# Changes to a minibinder against NasT

The target is the response regulator NasT from unclassified Lachnospiraceae.

Target sequence: MGSVILAIPNQQTAGKISEILSRHDYTPDAMCMLGSEVLRAAGSYDYGVVIMTRRLRDMSYTELYEYLPEHFQLLVITSETDDYRPRDGLLRLSSPFKSSDLINTVDMMFSSLEGAVKKKRKPQRSLEDKMKIDKAKLLLMDRNDMTEPEAFRYIQKTSMDMGRTMVESAEMILMLNWDR

Starting minibinder sequence: NPPSGKFTGKDLLAFDNMKIVFGLMSDEEQKEFIEVFDSMTDEQRRLFLRMFDNNELDFSEGTTAEDLKAKVIAAQ

Predicted starting complex, target first:
């Protein structure tokens, strides 16, 4: 499951970037102030993109890159090119930029990351799994008069209570309510 | 406050962040912002950058460039 980690200490800048990302289905999974926080968060996700300004309080982007796990790529946003060196998994987005430039860059980074994952795995099951969860939510909303958040929480609670994944619970809900 | 006409490393970082926010504005918002920023004194511009970096300015939807200038003037 791909992730976005945003590490921009300036709150106005971080808020603007997060807003744009969220509108394009890239809602940040973590919002960090320190490079150490980024590295900890990166360990919790399968793969993803870190988006940061050139320096955090505890380290620069070059220092962070040296510690960043291989399954993460780094997008540094800066107006300066003096110390940039091309490296695998390190891209620079020159400020100022338009929101489309940001989104196109992030799209490209995830396309690259997901291409590498697909080469090492059988055809992607995560899309099919998401569709099953969505279908189960829609069924609960239609037949049991739940709101979308209520339906999601119901599937989540069912999963925890039965020791099953969300997909497994969604499959059970679809199967049990199919004829009704 | 840094010496007049001289920028610190903190000021340079504030410029980088402000360029990001500026670039993400609409063309109309950018034009308004430039006009208002140009109407400021150098002291006001430096204070603006400091307030921006300290999260004392709000660039949320509905806030105009004149609103931001008024906040800078009030903080002088």
């Amino acid at each position: 499951m791909g992730s976005v980690i945003l590490a921009i200490p300036n709150q106005q800048t971080a808020g603007k970037i997060s807003e744009i990302l969220s509108r394009h289905d890239y809602t940040p999974d973590a919002m960090c102030m320190l490079g150490s926080e980024v590295l900890r968060a990166a360990g919790s996700y399968d793969y993803g993109v870190v988006i940061m300004t050139r320096r955090l309080r505890d380290m620069s982007y070059t220092e962070l890159y040296e510690y960043l796990p291989e399954h993460f790529q780094l997008l540094v946003i800066t107006s300066e090119t003096d110390d940039y060196r091309p490296r695998d998994g390190l891209l620079r987005l020159s400020s100022p930029f338009k929101s489309s430039d940001l989104i196109n860059t992030v799209d490209m980074m995830f396309s690259s990351l997901e291409g590498a994952v697909k080469k090492k795995r059988k055809p992607q099951r995560s899309l099919e799994d998401k569709m099953k969860i969505d279908k189960a939510k829609l069924l609960l909303m239609d037949r049991n008069d739940m709101t979308e958040p209520e339906a999601f929480r119901y599937i989540q609670k069912t999963s925890m209570d039965m020791g099953r994944t969300m997909v497994e619970s969604a499959e059970m809900i679809l199967m049990l309510n199919w004829d009704r | 406050n840094p010496p007049s006409g001289k920028f610190t490393g903190k000021d340079l970082l504030a410029f980088d962040n402000m360029k990001i926010v500026f670039g993400l504005m609409s063309d109309e918002e950018q034009k308004e912002f430039i006009e208002v920023f140009d109407s400021m004194t150098d002291e006001q511009r430096r204070l603006f950058l400091r307030m921006f970096d300290n999260n004392e300015l709000d660039f949320s939807e509905g806030t105009t460039a004149e609103d931001l200038k008024a906040k800078v003037i009030a903080a002088q």

Every structure and outcome here is a computational prediction, and none is a laboratory measurement.

## K19R

Binder K19, on helix 2, only grazes target S79, S95 and P96. So, K19R versus the starting design: the mutant is predicted to bind tighter, and it becomes the current lead. R19 rests against all three residues and hydrogen bonds to S95, probably because its broad guanidinium group offers more reach and more donors. Elsewhere, binder E61 comes near the similarly charged target E19.

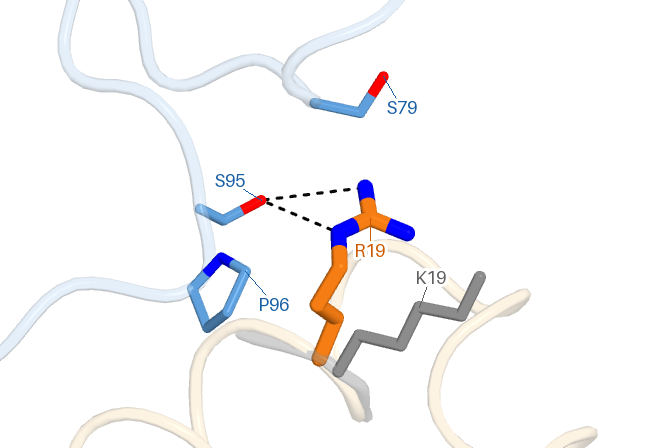
K19R beside target S79, S95 and P96, with the old binder overlaid on the new pose, the old side chain gray, the new one orange and target residues blue. Here and below, any dashes link polar atoms that lie close in one sampled model; the text goes by what most predictions agree on, which may be fewer bonds.

## I20D/E61I

Binder I20, on helix 2, sits against target T13, I77 and F97, while binder loop residue E61 lies near target E19. Modelling places I20D/E61I far below the current lead. No reliable bound arrangement emerges. Burying an aspartate against a largely nonpolar patch is the likeliest problem, although the two changes are not separated.

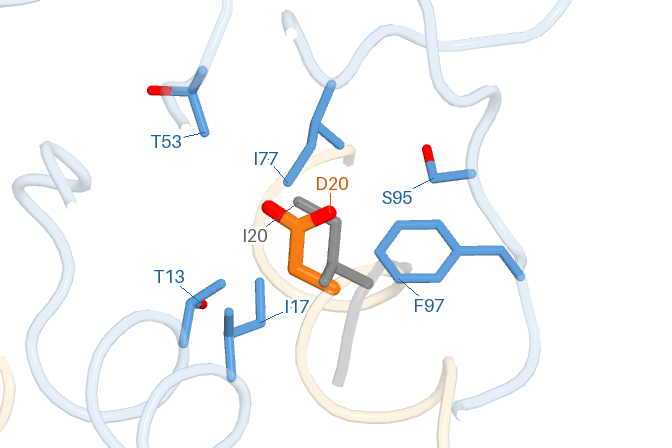
I20D overlaid on the earlier pose, among target residues including T13, I77 and F97.

## F15R/F22Y

Neither binder F15, in a loop, nor F22, on helix 2, touches the target consistently. F15R/F22Y appears to improve predicted binding, and both changes are carried forward. The new side chains also lack lasting contacts, but binder F52 and E56 gain backbone hydrogen bonds to target Q12, and binder N55 bonds to target N10. The effect may be indirect, and neither change can take the credit alone.

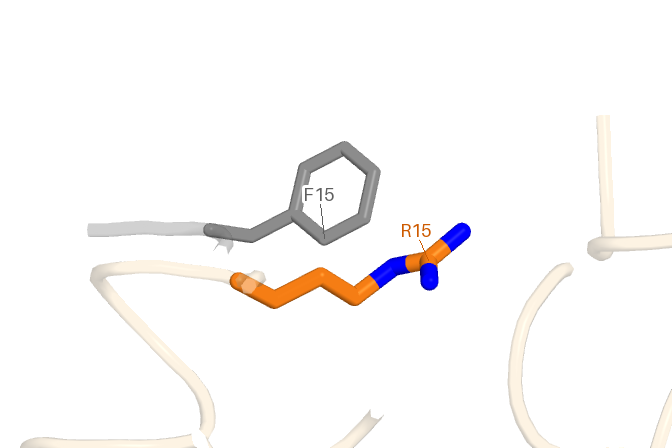
F15R, with no target residue near enough to show.

## D16E

Binder D16, on helix 2, has no persistent target partner in the current lead. Predicted affinity following D16E turns out about the same, so D16 stays. The longer glutamate brushes target T53, I77 and T78, apparently too lightly to matter.

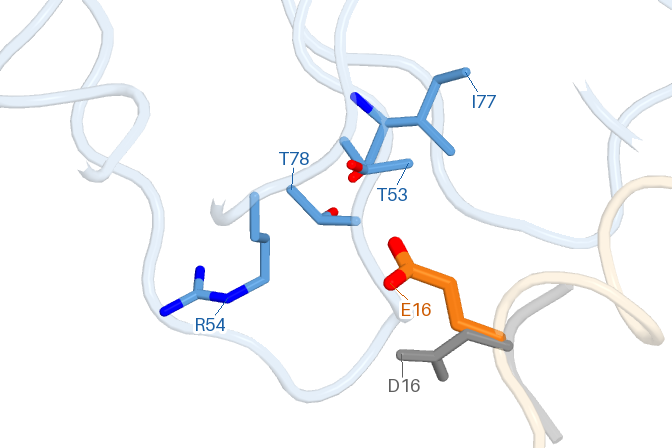
D16E with target T53, R54, I77 and T78.

## F7L/N55D

Both binder positions lie in loops. F7 has no regular target contact, whereas N55 leans on target Q11 and hydrogen bonds to its backbone and to target N10. When F7L/N55D is introduced into the current lead, modelled binding declines. D55 keeps only the N10 bond, and binder F52 and E56 lose their backbone bonds to target Q12. The region seems less well seated, but either change could be responsible.

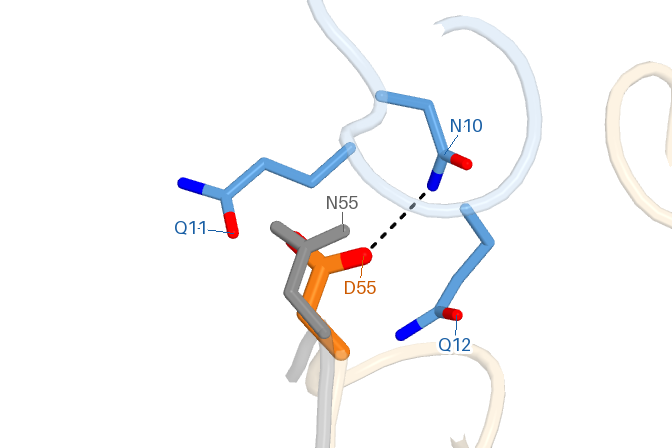
N55D next to target N10, Q11 and Q12.

## I73V

Binder I73 sits on helix 5, without sustained target contact. I73V has essentially no effect on predicted binding and is not kept. Valine does not engage the target either, which likely explains why losing a methyl group matters so little.

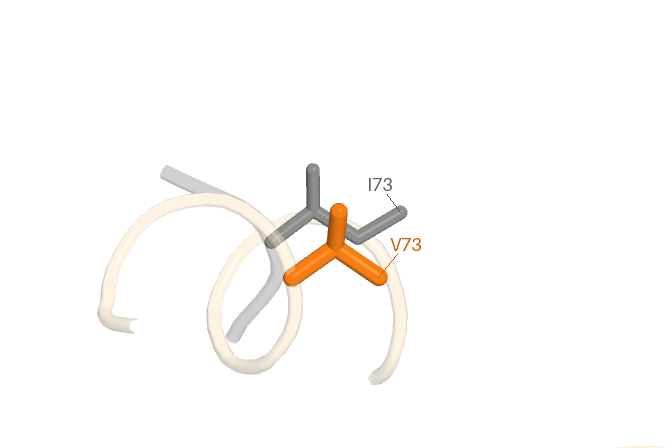
I73V, with no target residue within drawing range.

## L24N

Binder L24, on helix 2, nestles among target K16, I17, I20, F97 and S99. So, L24N versus the current lead: the mutant is expected to bind far more weakly. The binder can no longer be placed with confidence. Asparagine's amide presumably gives up water without adequate compensation in this mostly hydrophobic pocket.

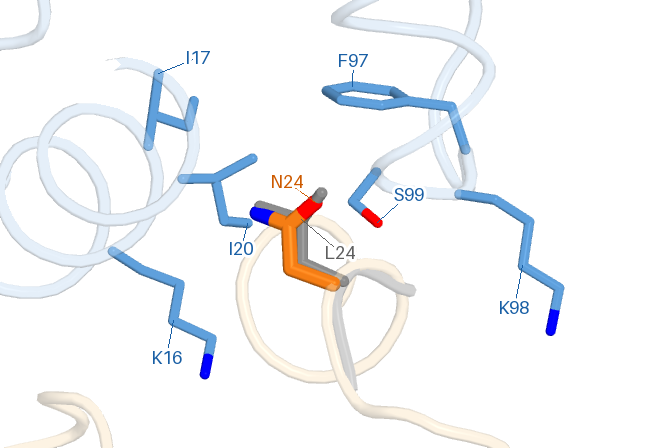
L24N superimposed on the earlier pose, with target K16, I17, I20, F97, K98 and S99.

## F52Y/E61Y

Binder F52, on helix 4, lies against target Q12 and makes a backbone hydrogen bond to it. Binder E61 has a backbone bond to target E19, despite their like charges, and a salt bridge to target R23. The prediction puts F52Y/E61Y below the current lead.

Y52 still touches Q12 and bonds to target T13, but both it and binder E56 lack the backbone bonds to Q12. Y61 keeps the E19 bond and loses the salt bridge. The disturbed Q12 bonds are a plausible cost, though neither change is tested alone.

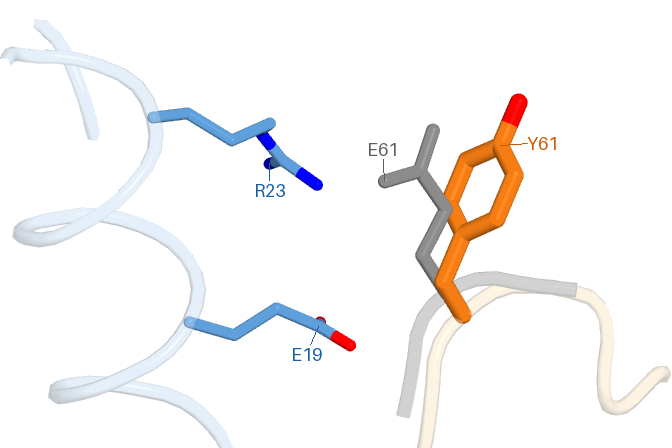
E61Y near target E19 and R23.

## E35K/E61A

Binder E35, on helix 3, has no stable target contact, while E61 meets target E19 and R23. E35K/E61A appears to leave computed binding about where it was, and neither change is adopted. K35 finds no partner, and A61 retains the backbone bond to E19. Losing attraction to R23 may be offset by losing repulsion from E19.

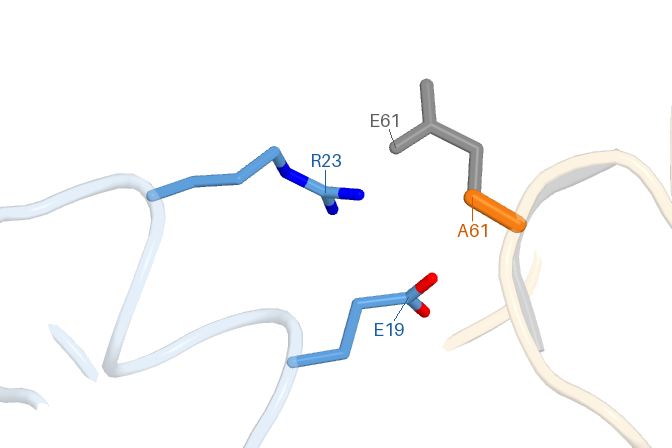
E61A alongside target E19 and R23.

## N17D/E61A

Binder N17, on helix 2, touches target N10 and T13 and hydrogen bonds to T13. Binder E61 again starts beside target E19 and R23. Computed affinity following N17D/E61A turns out much lower.

D17 keeps the N10 contact but holds T13 only through a backbone bond, and A61 hardly reaches its neighbors. Binder N55 loses its bonds to target N10 and Q11. Since E61A is tolerated alongside E35K, suspicion falls on N17D, which replaces a hydrogen bond donor with a negative charge.

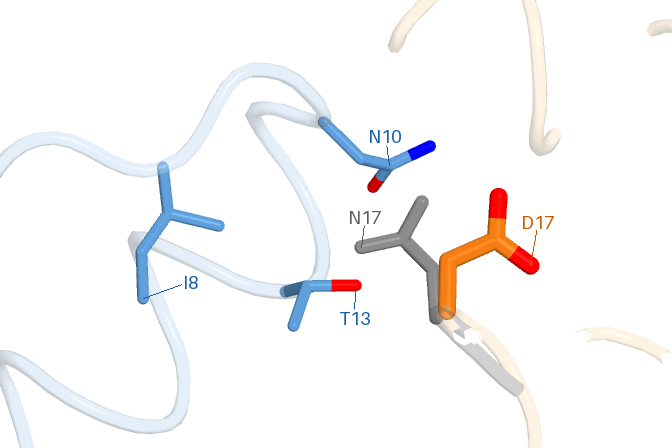
N17D with target I8, N10 and T13.

## L13R/I20L

Binder L13, on helix 1, makes no consistent target contact, and binder I20 covers target T13, I77 and F97. When L13R/I20L enters the current lead, predicted binding drops sharply.

R13 has no lasting partner, while L20 keeps the old contacts and adds target S95. However, binder R19 loses its hold on S95, and binder N17 no longer rests on target T13. Leucine's different branching may displace its neighbors, or R13 may disturb the binder's fold.

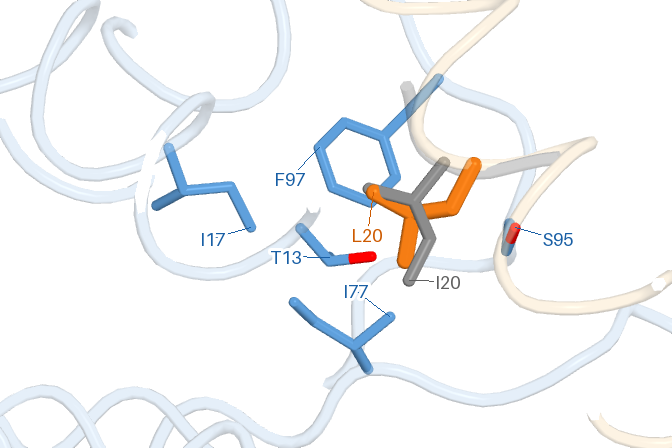
I20L among target T13, I17, I77, S95 and F97.

## L24W/D58I

Binder L24 fills the pocket around target I17, I20 and F97, whereas binder loop residue D58 has no regular partner. L24W/D58I greatly weakens predicted binding. There is no trustworthy complex to inspect. Tryptophan is plausibly too bulky for the pocket, although D58I could contribute.

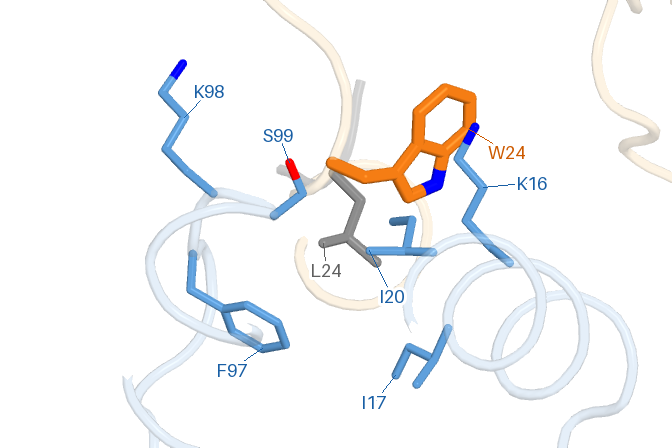
L24W placed on the earlier pose, with target residues including I17, I20 and F97.

## L13A

This mutant shortens binder L13, which has no enduring contact with the target. So, L13A versus the current lead: modelled binding is far weaker. A13 has no such contact either, yet hydrogen bonds from binder R19, F52 and N55 to target S95, Q12 and N10, respectively, disappear. Direct contacts at this position do not explain the loss, so L13 may support the shape of the binding face.

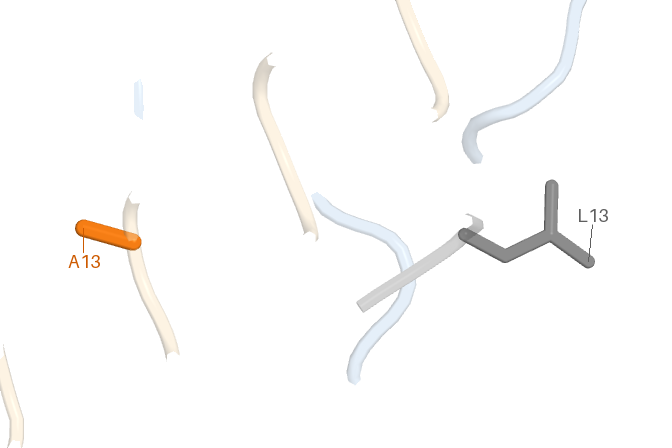
L13A, with the old binder overlaid on the new pose and no target residue close enough to draw.

## L24Q

Binder L24 supplies a compact hydrocarbon side chain between target K16, I17, I20, F97 and S99. Modelling ranks L24Q far below the current lead. Q24 hydrogen bonds to the backbone of target F97 but stays snug only against target I20, and several binder bonds to target N10 and Q12 vanish. Together with L24N, this suggests that a polar amide cannot replace hydrophobic burial here.

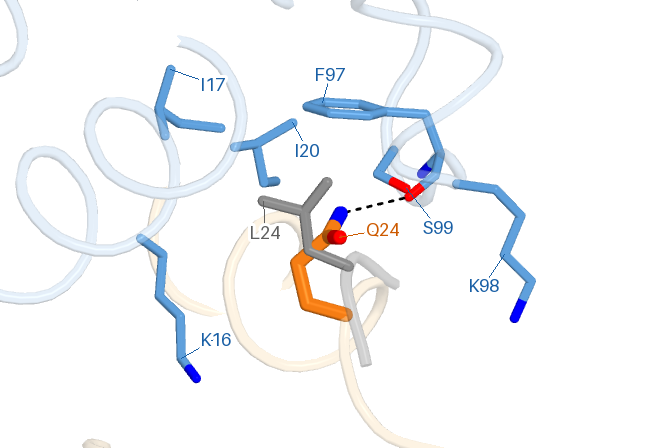
L24Q with target K16, I17, I20, F97, K98 and S99.

## V21A

Binder V21, on helix 2, presses against target T13. V21A appears to impair predicted binding severely. Alanine loses that contact, neighboring binder N17 loses both its packing and its hydrogen bond with T13, and binder F52's backbone bond shifts from target Q12 to N10. Valine's bulk probably helps seat the helix so that nearby polar groups line up.

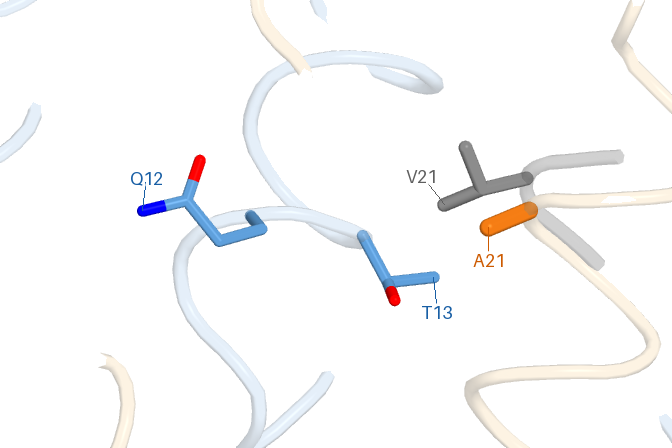
V21A beside target Q12 and T13.

## R19A

Binder R19 lies along target S95 and P96 and hydrogen bonds to S95. Expected affinity following R19A turns out far lower. A19 only skims that surface, and the salt bridge from binder D27 to target K98 is lost too. Binder D16 gains interactions with target R54 and T78, but these apparently cannot replace arginine's reach and bonding.

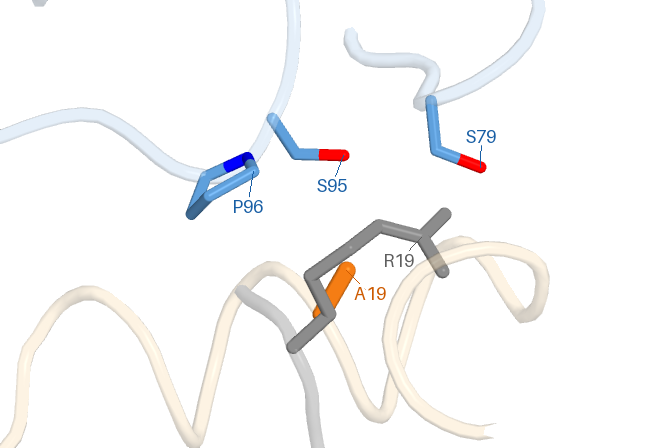
R19A facing target S79, S95 and P96.

## D42Q/N55D

Binder D42, on helix 4, has no persistent target contact, while binder N55 bonds to target N10 and the Q11 backbone. When D42Q/N55D is introduced, predicted binding improves, and this mutant becomes the current lead.

Q42 stays unengaged. D55 fits against target N10, Q11 and Q12 and bonds to the backbones of the latter two, plausibly because a carboxylate suits the exposed NH groups at the start of a helix. Binder I20 adds target I17, although binder R19 loses its packing on target S95 and P96. N55D fares worse when paired with F7L, so the accompanying change matters, and neither change here earns sole credit.

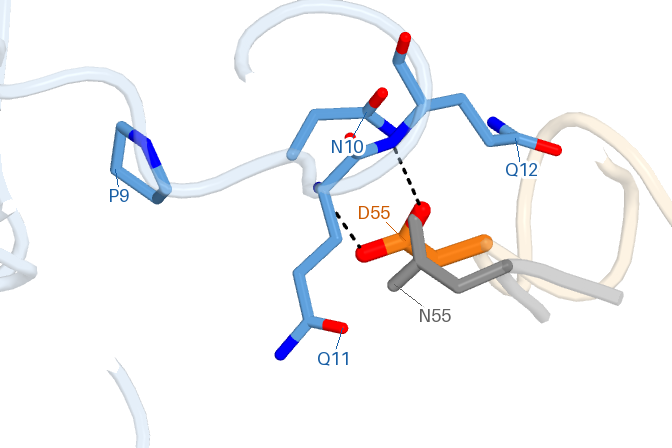
N55D with target P9, N10, Q11 and Q12.

## D16E/E28K

Binder D16 now lightly touches target S79 and S95, and binder E28, on helix 3, has no consistent partner. D16E/E28K has no appreciable effect on modelled binding and is left out. E16 adds faint contacts with target I77 and T78, K28 adds none, and binder R19 regains target P96. Both changed positions seem peripheral.

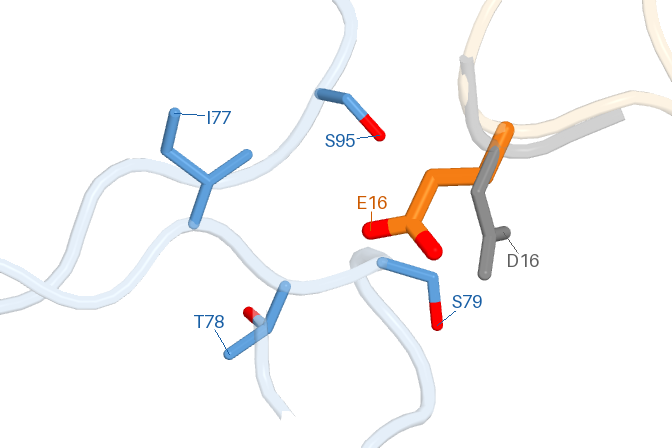
D16E near target I77, T78, S79 and S95.

## What the predictions favor

The best design overall is K19R/F15R/F22Y/D42Q/N55D. It is predicted to bind far better than the start, with a confidently modelled interface.

Final sequence: NPPSGKFTGKDLLARDNMRIVYGLMSDEEQKEFIEVFDSMTQEQRRLFLRMFDNDELDFSEGTTAEDLKAKVIAAQ

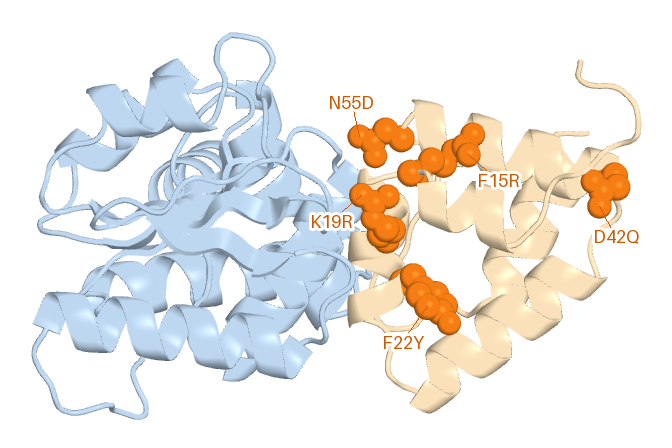
The whole final complex, with the target pale blue, the binder pale orange and side chains that differ from the start as orange spheres.

The predictions favor a binder whose helix 2 presents medium-sized hydrophobic side chains: I20 against target T13, I17, I77 and F97, V21 against target T13, and L24 in the pocket around target I17, I20 and F97. Beside these, they favor a neutral amide at binder position 17 to bond to target T13, and arginine at 19 to reach target S95.

Binder F52, D55, E56 and L57 hold the target's N10 to Q12 segment, largely through hydrogen bonds involving backbone atoms, with aspartate at 55 favored in the company of Q42. At the edges, binder D27 pairs with target K98, while the salt bridge from binder E61 to target R23 looks dispensable.

The models argue against polar residues at binder position 24 and against trimming L13, R19 or V21 to alanine. Paired changes also caution, less firmly, against aspartate at 17 or 20, tryptophan at 24 and tyrosine at 52. Binder L13 and the R15/Y22 pair are worth keeping even though they make no lasting contact with the target.